Scientist: The target is a YceI-like lipid/polyisoprenoid-binding protein from Actinomycetes: MSVEGTWNLSVSTPVGTMKAVLELRVQDTVLTGVARGAGEEVPLGDLALDGDRLTWKQSVTKPMRLNLAFDVTVDGDTLRGTSRAGRLPASKVTGERRTAPERRA

The starting binder is a nanobody: EVQLVESGGGLVQPGGSLTLSCAASGFTLSTYVNAWYRQAPGKKRELVAFIATRGIINYMDSVKGRFTISRDNAKNSVYLQMNSLRAEDTAVYYCAALNFERSYSSWGQGTLVTVSS

Folding the sequences together gives this model.
Amino acid sequence: MSVEGTWNLSVSTPVGTMKAVLELRVQDTVLTGVARGAGEEVPLGDLALDGDRLTWKQSVTKPMRLNLAFDVTVDGDTLRGTSRAGRLPASKVTGERRTAPERRA
Amino acid sequence: EVQLVESGGGLVQPGGSLTLSCAASGFTLSTYVNAWYRQAPGKKRELVAFIATRGIINYMDSVKGRFTISRDNAKNSVYLQMNSLRAEDTAVYYCAALNFERSYSSWGQGTLVTVSS
């Protein structure tokens, strides 16, 4: 099962839907990943894959400081799960792998 | 040619210290995410510490307060200062330079750290 690629995530919160972009790579069984935006890549904390369950942590500072914990299940080119900020109720997360560009010759 | 070379590993007693170095050639290290990973026998390789391109630094929980990552741009090198070493820190330590947008990764060959009485 491959989790590699660019993932467009949506996090449904009480104040609106937040968007995120993740880049995931597996090389020689080593899983690495970053959150990408504003010309910067920030490695995902505690990134782990167990079967089809993918978990990681992110710290964000805008619009406010939050430490987010993600726990999702990957099914092909989609993922679904939760994002939790501290003791707050979990937010629903959905995501889709970005469609691959045209096949290269 | 592009290379990362780790050094500084060795045998050290519990409670001791080591400084790992990672020298880059063929590219400018500070324009990449710089990370240290480690792999103990029988375990998956895990992220220990990183410096992101705009300077965000973080550590895995078990090494916070004991390990410090730093970079010297003039020497094109990244370092891992490891203090208060424990037996569970025994692993091969790898330096990595990463850019996911350009699908680039470069890894060193690793340097062994053994923490034993």

Where do they meet?

Colleague: Along target strands spanning roughly E23 to P43, numbering each chain sequentially rather than by an antibody scheme. Binder F100, in CDR3, lies against target E23, R25 and T32 through V34. Binder V33, F50 and R54 cover target E40 through P43, while the framework's R45 and W107 meet target V30. All structures and outcomes here are computed and would need experimental confirmation.

Scientist: If we introduce S105Y in CDR3, should we expect the binder to improve?

Colleague: No, expect a decline. Serine hydrogen-bonds to target Q27, whereas the tyrosine candidate has no reliable placement. The ring may be too bulky here.

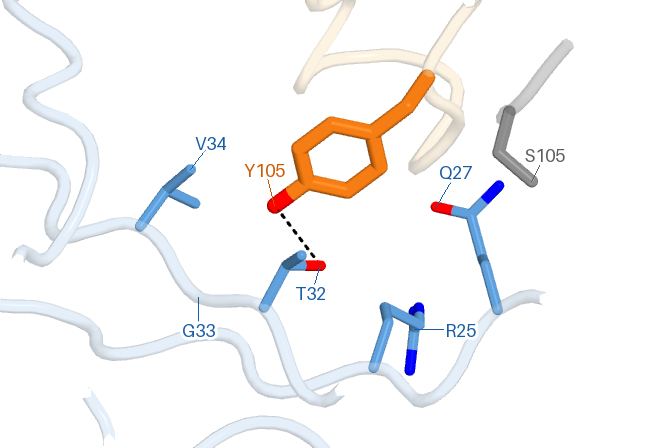
S105Y, with the old side chain gray, the new one orange, and target residues including Q27 and T32 blue. In every panel, a dashed line is a polar contact in that particular model; the description keeps to bonds found in a majority of the models.

Scientist: Quick check on A52K in CDR2: gain, loss, or wash?

Colleague: A predicted loss. Alanine grazes target E40, E41 and V42, and with lysine the docking becomes uncertain. Despite the nearby acids, there is probably too little room.

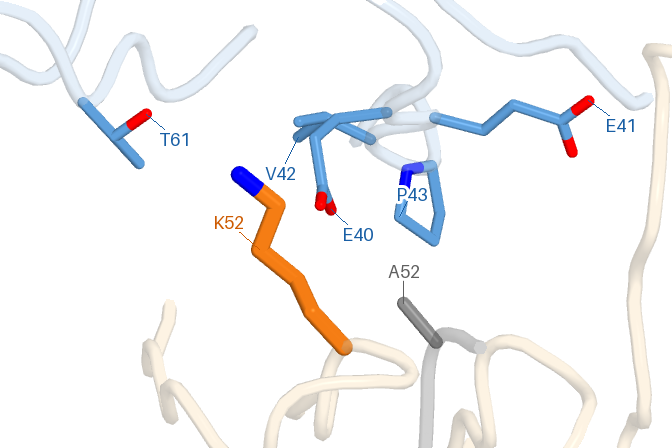
A52K beside target E40, E41 and V42.

Scientist: Does N99R in CDR3 improve or worsen binding?

Colleague: It improves predicted binding and becomes the running best. Asparagine skims target E41, and arginine adds only faint contact with E23 and V34. However, the binder shifts: its T53 gains packing and a hydrogen bond to the target E41 backbone, its F100 leaves target R25 and T32, and its R54 nears the target's likewise positive K62. The benefit may come from that repositioning.

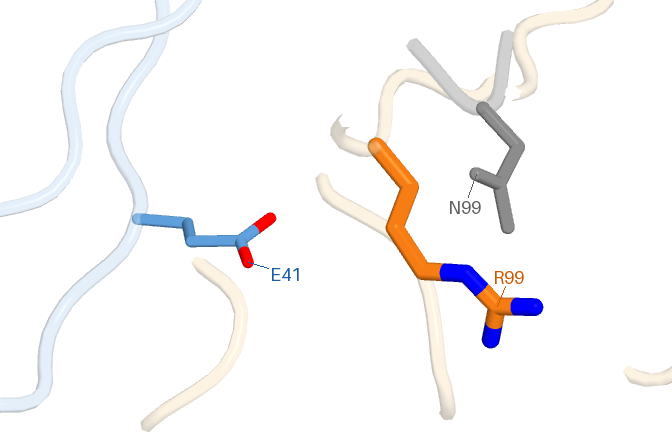
N99R near target E41.

Scientist: Should we expect an improvement from F50H in CDR2?

Colleague: No, expect no meaningful change. Either ring rests on target P43, which may be all this position needs. Binder V33 picks up target V42, but F50 stays.

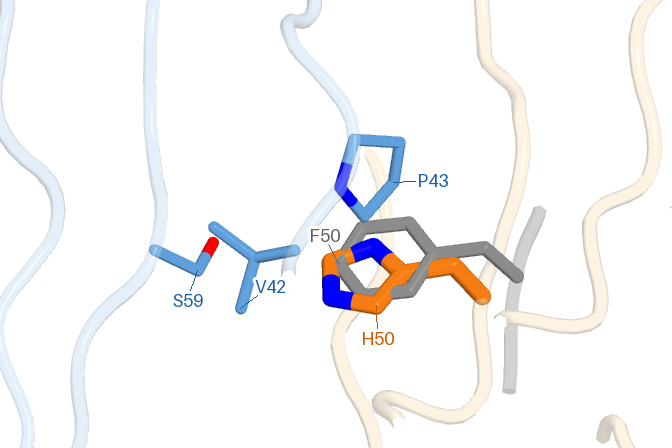
F50H with target V42, P43 and S59.

Scientist: S103V in CDR3: gain, loss, or wash?

Colleague: A computed wash, so serine stays. It only brushes target R25, while valine lies against target Q27 and hydrogen-bonds to it through its backbone. Those added contacts bring no evident advantage.

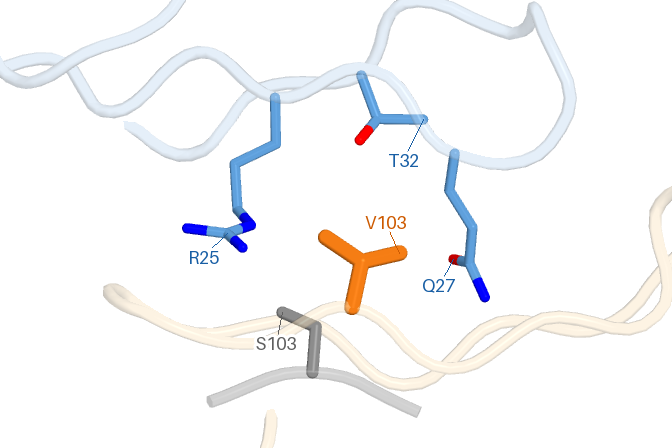
S103V among target R25, Q27 and T32.

Scientist: Can you tell me whether F100Y improves or worsens binding?

Colleague: It's predicted to worsen it. Phenylalanine now nestles among target V21 through E23, V34 through R36, and E41. Tyrosine leaves no convincing arrangement, perhaps because its hydroxyl is hard to bury there.

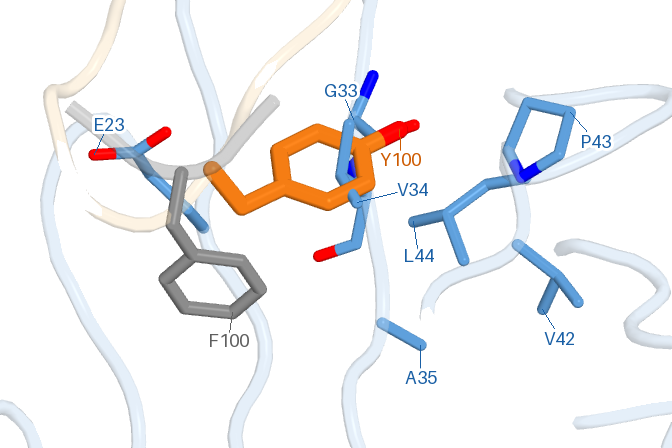
F100Y overlaid on the earlier pose, with target E23, V34 and A35.

Scientist: If we introduce N58T in CDR2, should the binder improve?

Colleague: No, expect a large decline. Asparagine hydrogen-bonds to target S59, and the threonine candidate can't be placed with confidence. Its shorter, branched side chain may not reach that partner.

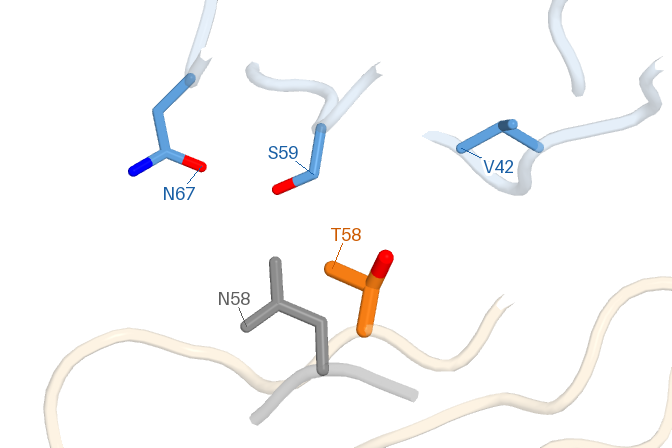
N58T with target V42, S59 and N67.

Scientist: And N58Q: gain, loss, or wash?

Colleague: A predicted wash. Glutamine preserves the bond to target S59, suggesting that an amide with enough reach is what matters. Binder R54 also moves away from target K62, but the running best keeps N58.

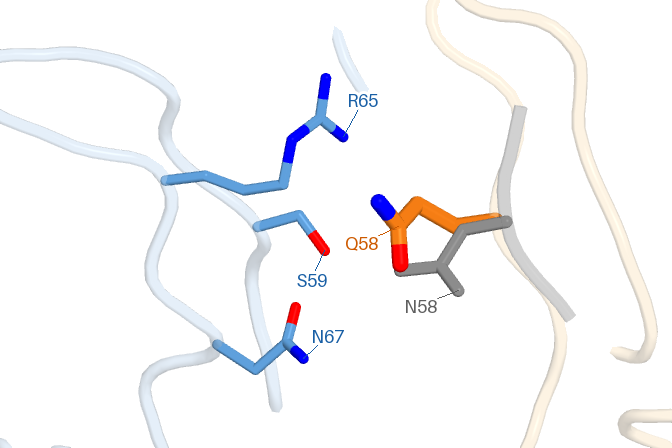
N58Q with target S59, R65 and N67.

Scientist: Does R54W in CDR2 help or hurt binding?

Colleague: It hurts predicted binding badly. Arginine lies against target E40, though near the positive K62, and tryptophan yields no dependable complex. A flexible, positive side chain may suit that glutamate much better than a broad ring.

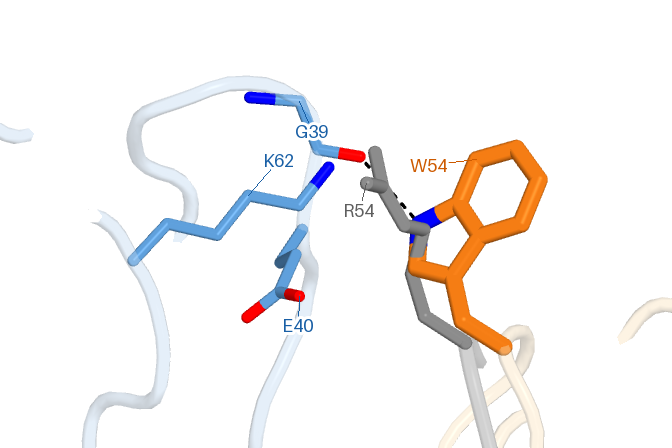
R54W beside target G39, E40 and K62.

Scientist: Would you expect R99H to improve the binder?

Colleague: No, expect a steep decline. Arginine only skims target E23, V34 and E41, yet with histidine the binding geometry is uncertain. Such light contacts don't explain so large an effect, though positive charge near those glutamates may matter.

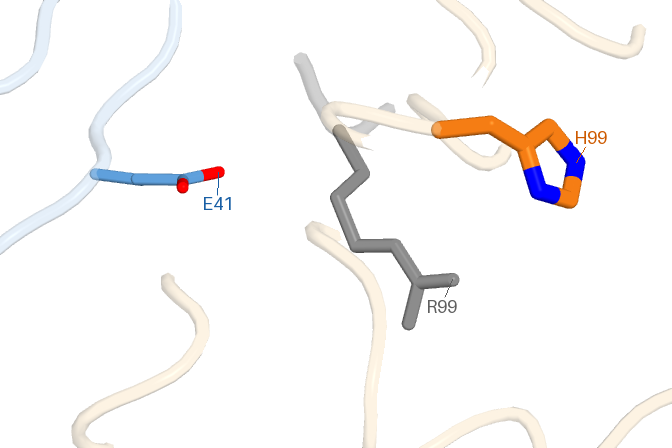
R99H overlaid on the earlier pose, near target E41.

Scientist: Quick check on I56F in CDR2: gain, loss, or wash?

Colleague: A predicted gain, and it joins N99R in the running best. Isoleucine contacts target T61, while phenylalanine spreads across S59, T61 and R65. The wider ring plausibly covers this surface better. Binder R54 also moves clear of target K62, although that accompanies N58Q without benefit.

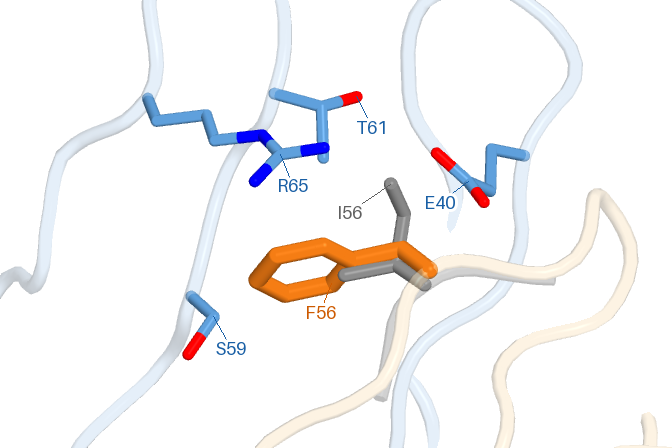
I56F with target S59, T61 and R65.

Scientist: Does L98K in CDR3 improve or worsen binding?

Colleague: It greatly worsens modelled binding. Leucine sits against target V34, and the lysine candidate finds no trustworthy fit. Putting a charge into that hydrophobic contact is probably costly.

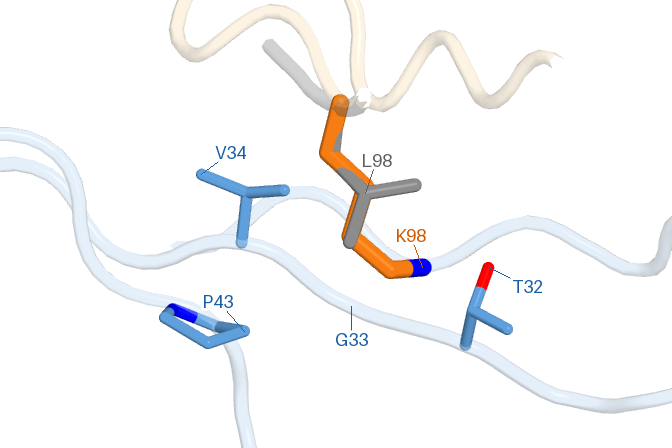
L98K overlaid on the earlier pose, with target T32, V34 and P43.

Scientist: If we introduce F100M, should we expect an improvement?

Colleague: Yes, improvement is expected, and this substitution carries forward. Methionine touches the same target residues as phenylalanine and keeps the backbone hydrogen bond to target E41. The contacts alone don't explain the gain, but a flexible nonpolar chain might settle in more comfortably than a ring.

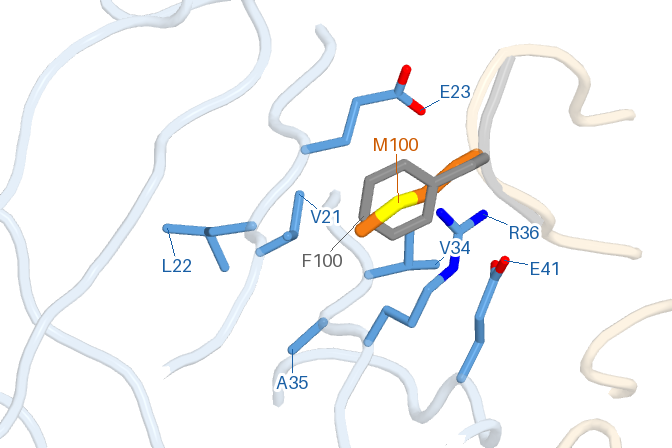
F100M among target V21, E23, V34, R36 and E41.

Scientist: Then M100V: gain, loss, or wash?

Colleague: A computed wash, so methionine stays. Valine loses target L22 but retains the other contacts. Elsewhere, binder Y37 gains packing with target T32 and binder S103 a backbone hydrogen bond to target R25, while binder N58 loses its bond to target N67. These changes may offset one another.

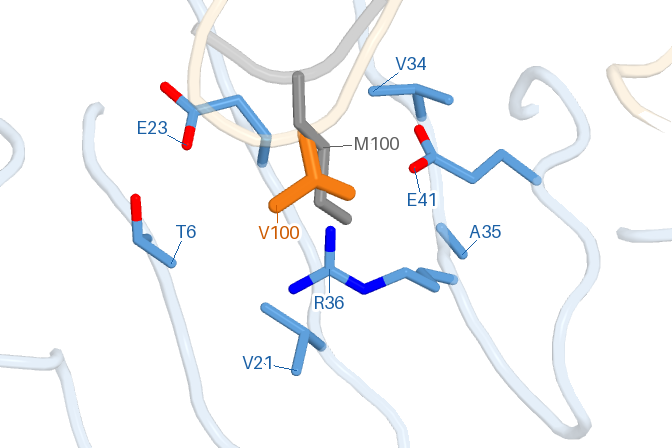
M100V among target V21, E23, V34, R36 and E41.

Scientist: On this running best, does S103V improve or worsen binding?

Colleague: Here it's predicted to worsen it. Serine now hydrogen-bonds to target R25, which valine merely leans against. Binder A52 also loses target V42, binder M100 loses target L22, and binder E101 loses a backbone hydrogen bond to target E23. The once neutral substitution may cost more now that serine has a bonding partner.

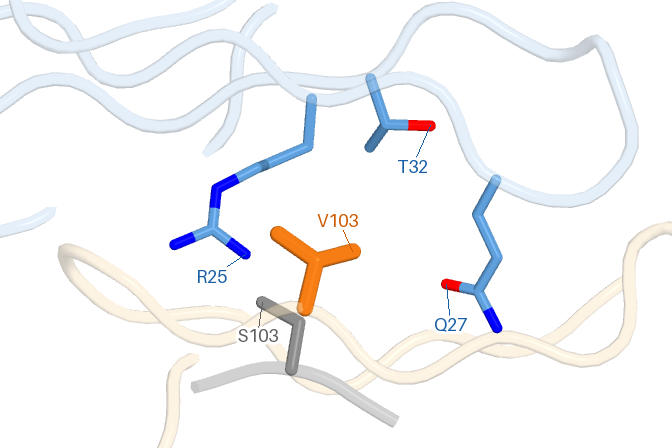
S103V beside target R25, Q27 and T32.

Scientist: Should we expect T53P in CDR2 to improve things?

Colleague: No, expect a decline. Threonine presses against target E41 and hydrogen-bonds to its backbone through both main chain and side chain. Proline, lacking an amide hydrogen and a hydroxyl, keeps only marginal contact, which likely explains the loss. Binder A52 also loses packing and R54 its backbone bond to target E40, although binder F56 gains target V42.

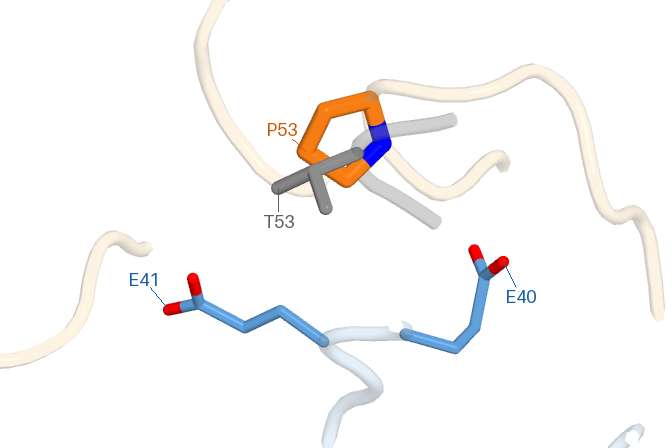
T53P next to target E40 and E41.

Scientist: S105T: gain, loss, or wash?

Colleague: A predicted wash, so serine remains. It now only grazes target Q27, and threonine does the same. Either small hydroxyl side chain seems acceptable.

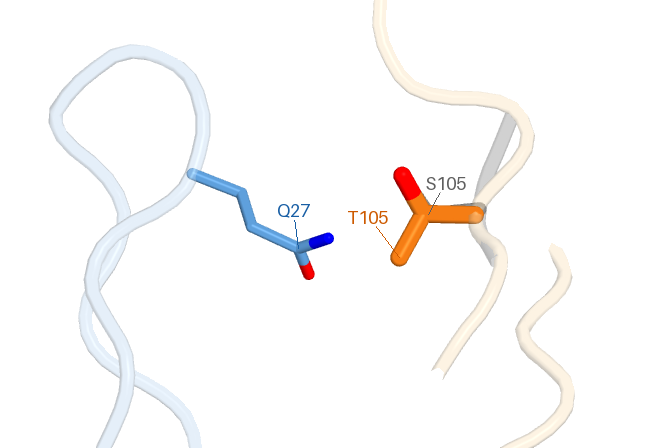
S105T near target Q27.

Scientist: Which candidate is best overall?

Colleague: N99R+I56F+F100M, predicted to be far better than the start, with a confidently modelled interface: EVQLVESGGGLVQPGGSLTLSCAASGFTLSTYVNAWYRQAPGKKRELVAFIATRGFINYMDSVKGRFTISRDNAKNSVYLQMNSLRAEDTAVYYCAALRMERSYSSWGQGTLVTVSS

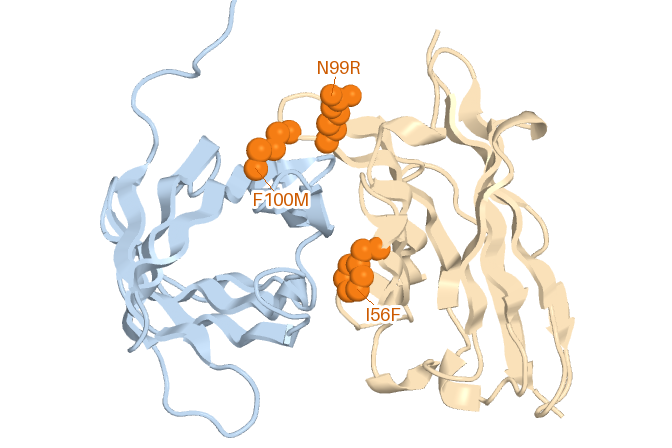
The final complex, with the target pale blue, the binder pale orange, and the side chains from N99R+I56F+F100M as orange spheres.

Scientist: So what does this target want from a binder?

Colleague: The predictions favor nonpolar packing around target V34, from leucine at binder position 98 and methionine or valine at 100, with arginine between them. In CDR2, they favor a small residue at 52, threonine at 53 bonding to the target E41 backbone, and arginine at 54 beside target E40. Phenylalanine at binder 56 covers target S59, T61 and R65, and an amide at binder 58 reaches target S59. Binder S103 bonds to target R25, while binder V33 and F50 cover target V42 and P43, and framework W107 lies across target Q27, D28, V30 and T32.

On the binder, the predictions disfavor lysine at 52 or 98, proline at 53, tryptophan at 54, threonine at 58, histidine at 99, tyrosine at 100 or 105, and valine at 103 where it replaces a hydrogen-bonding serine.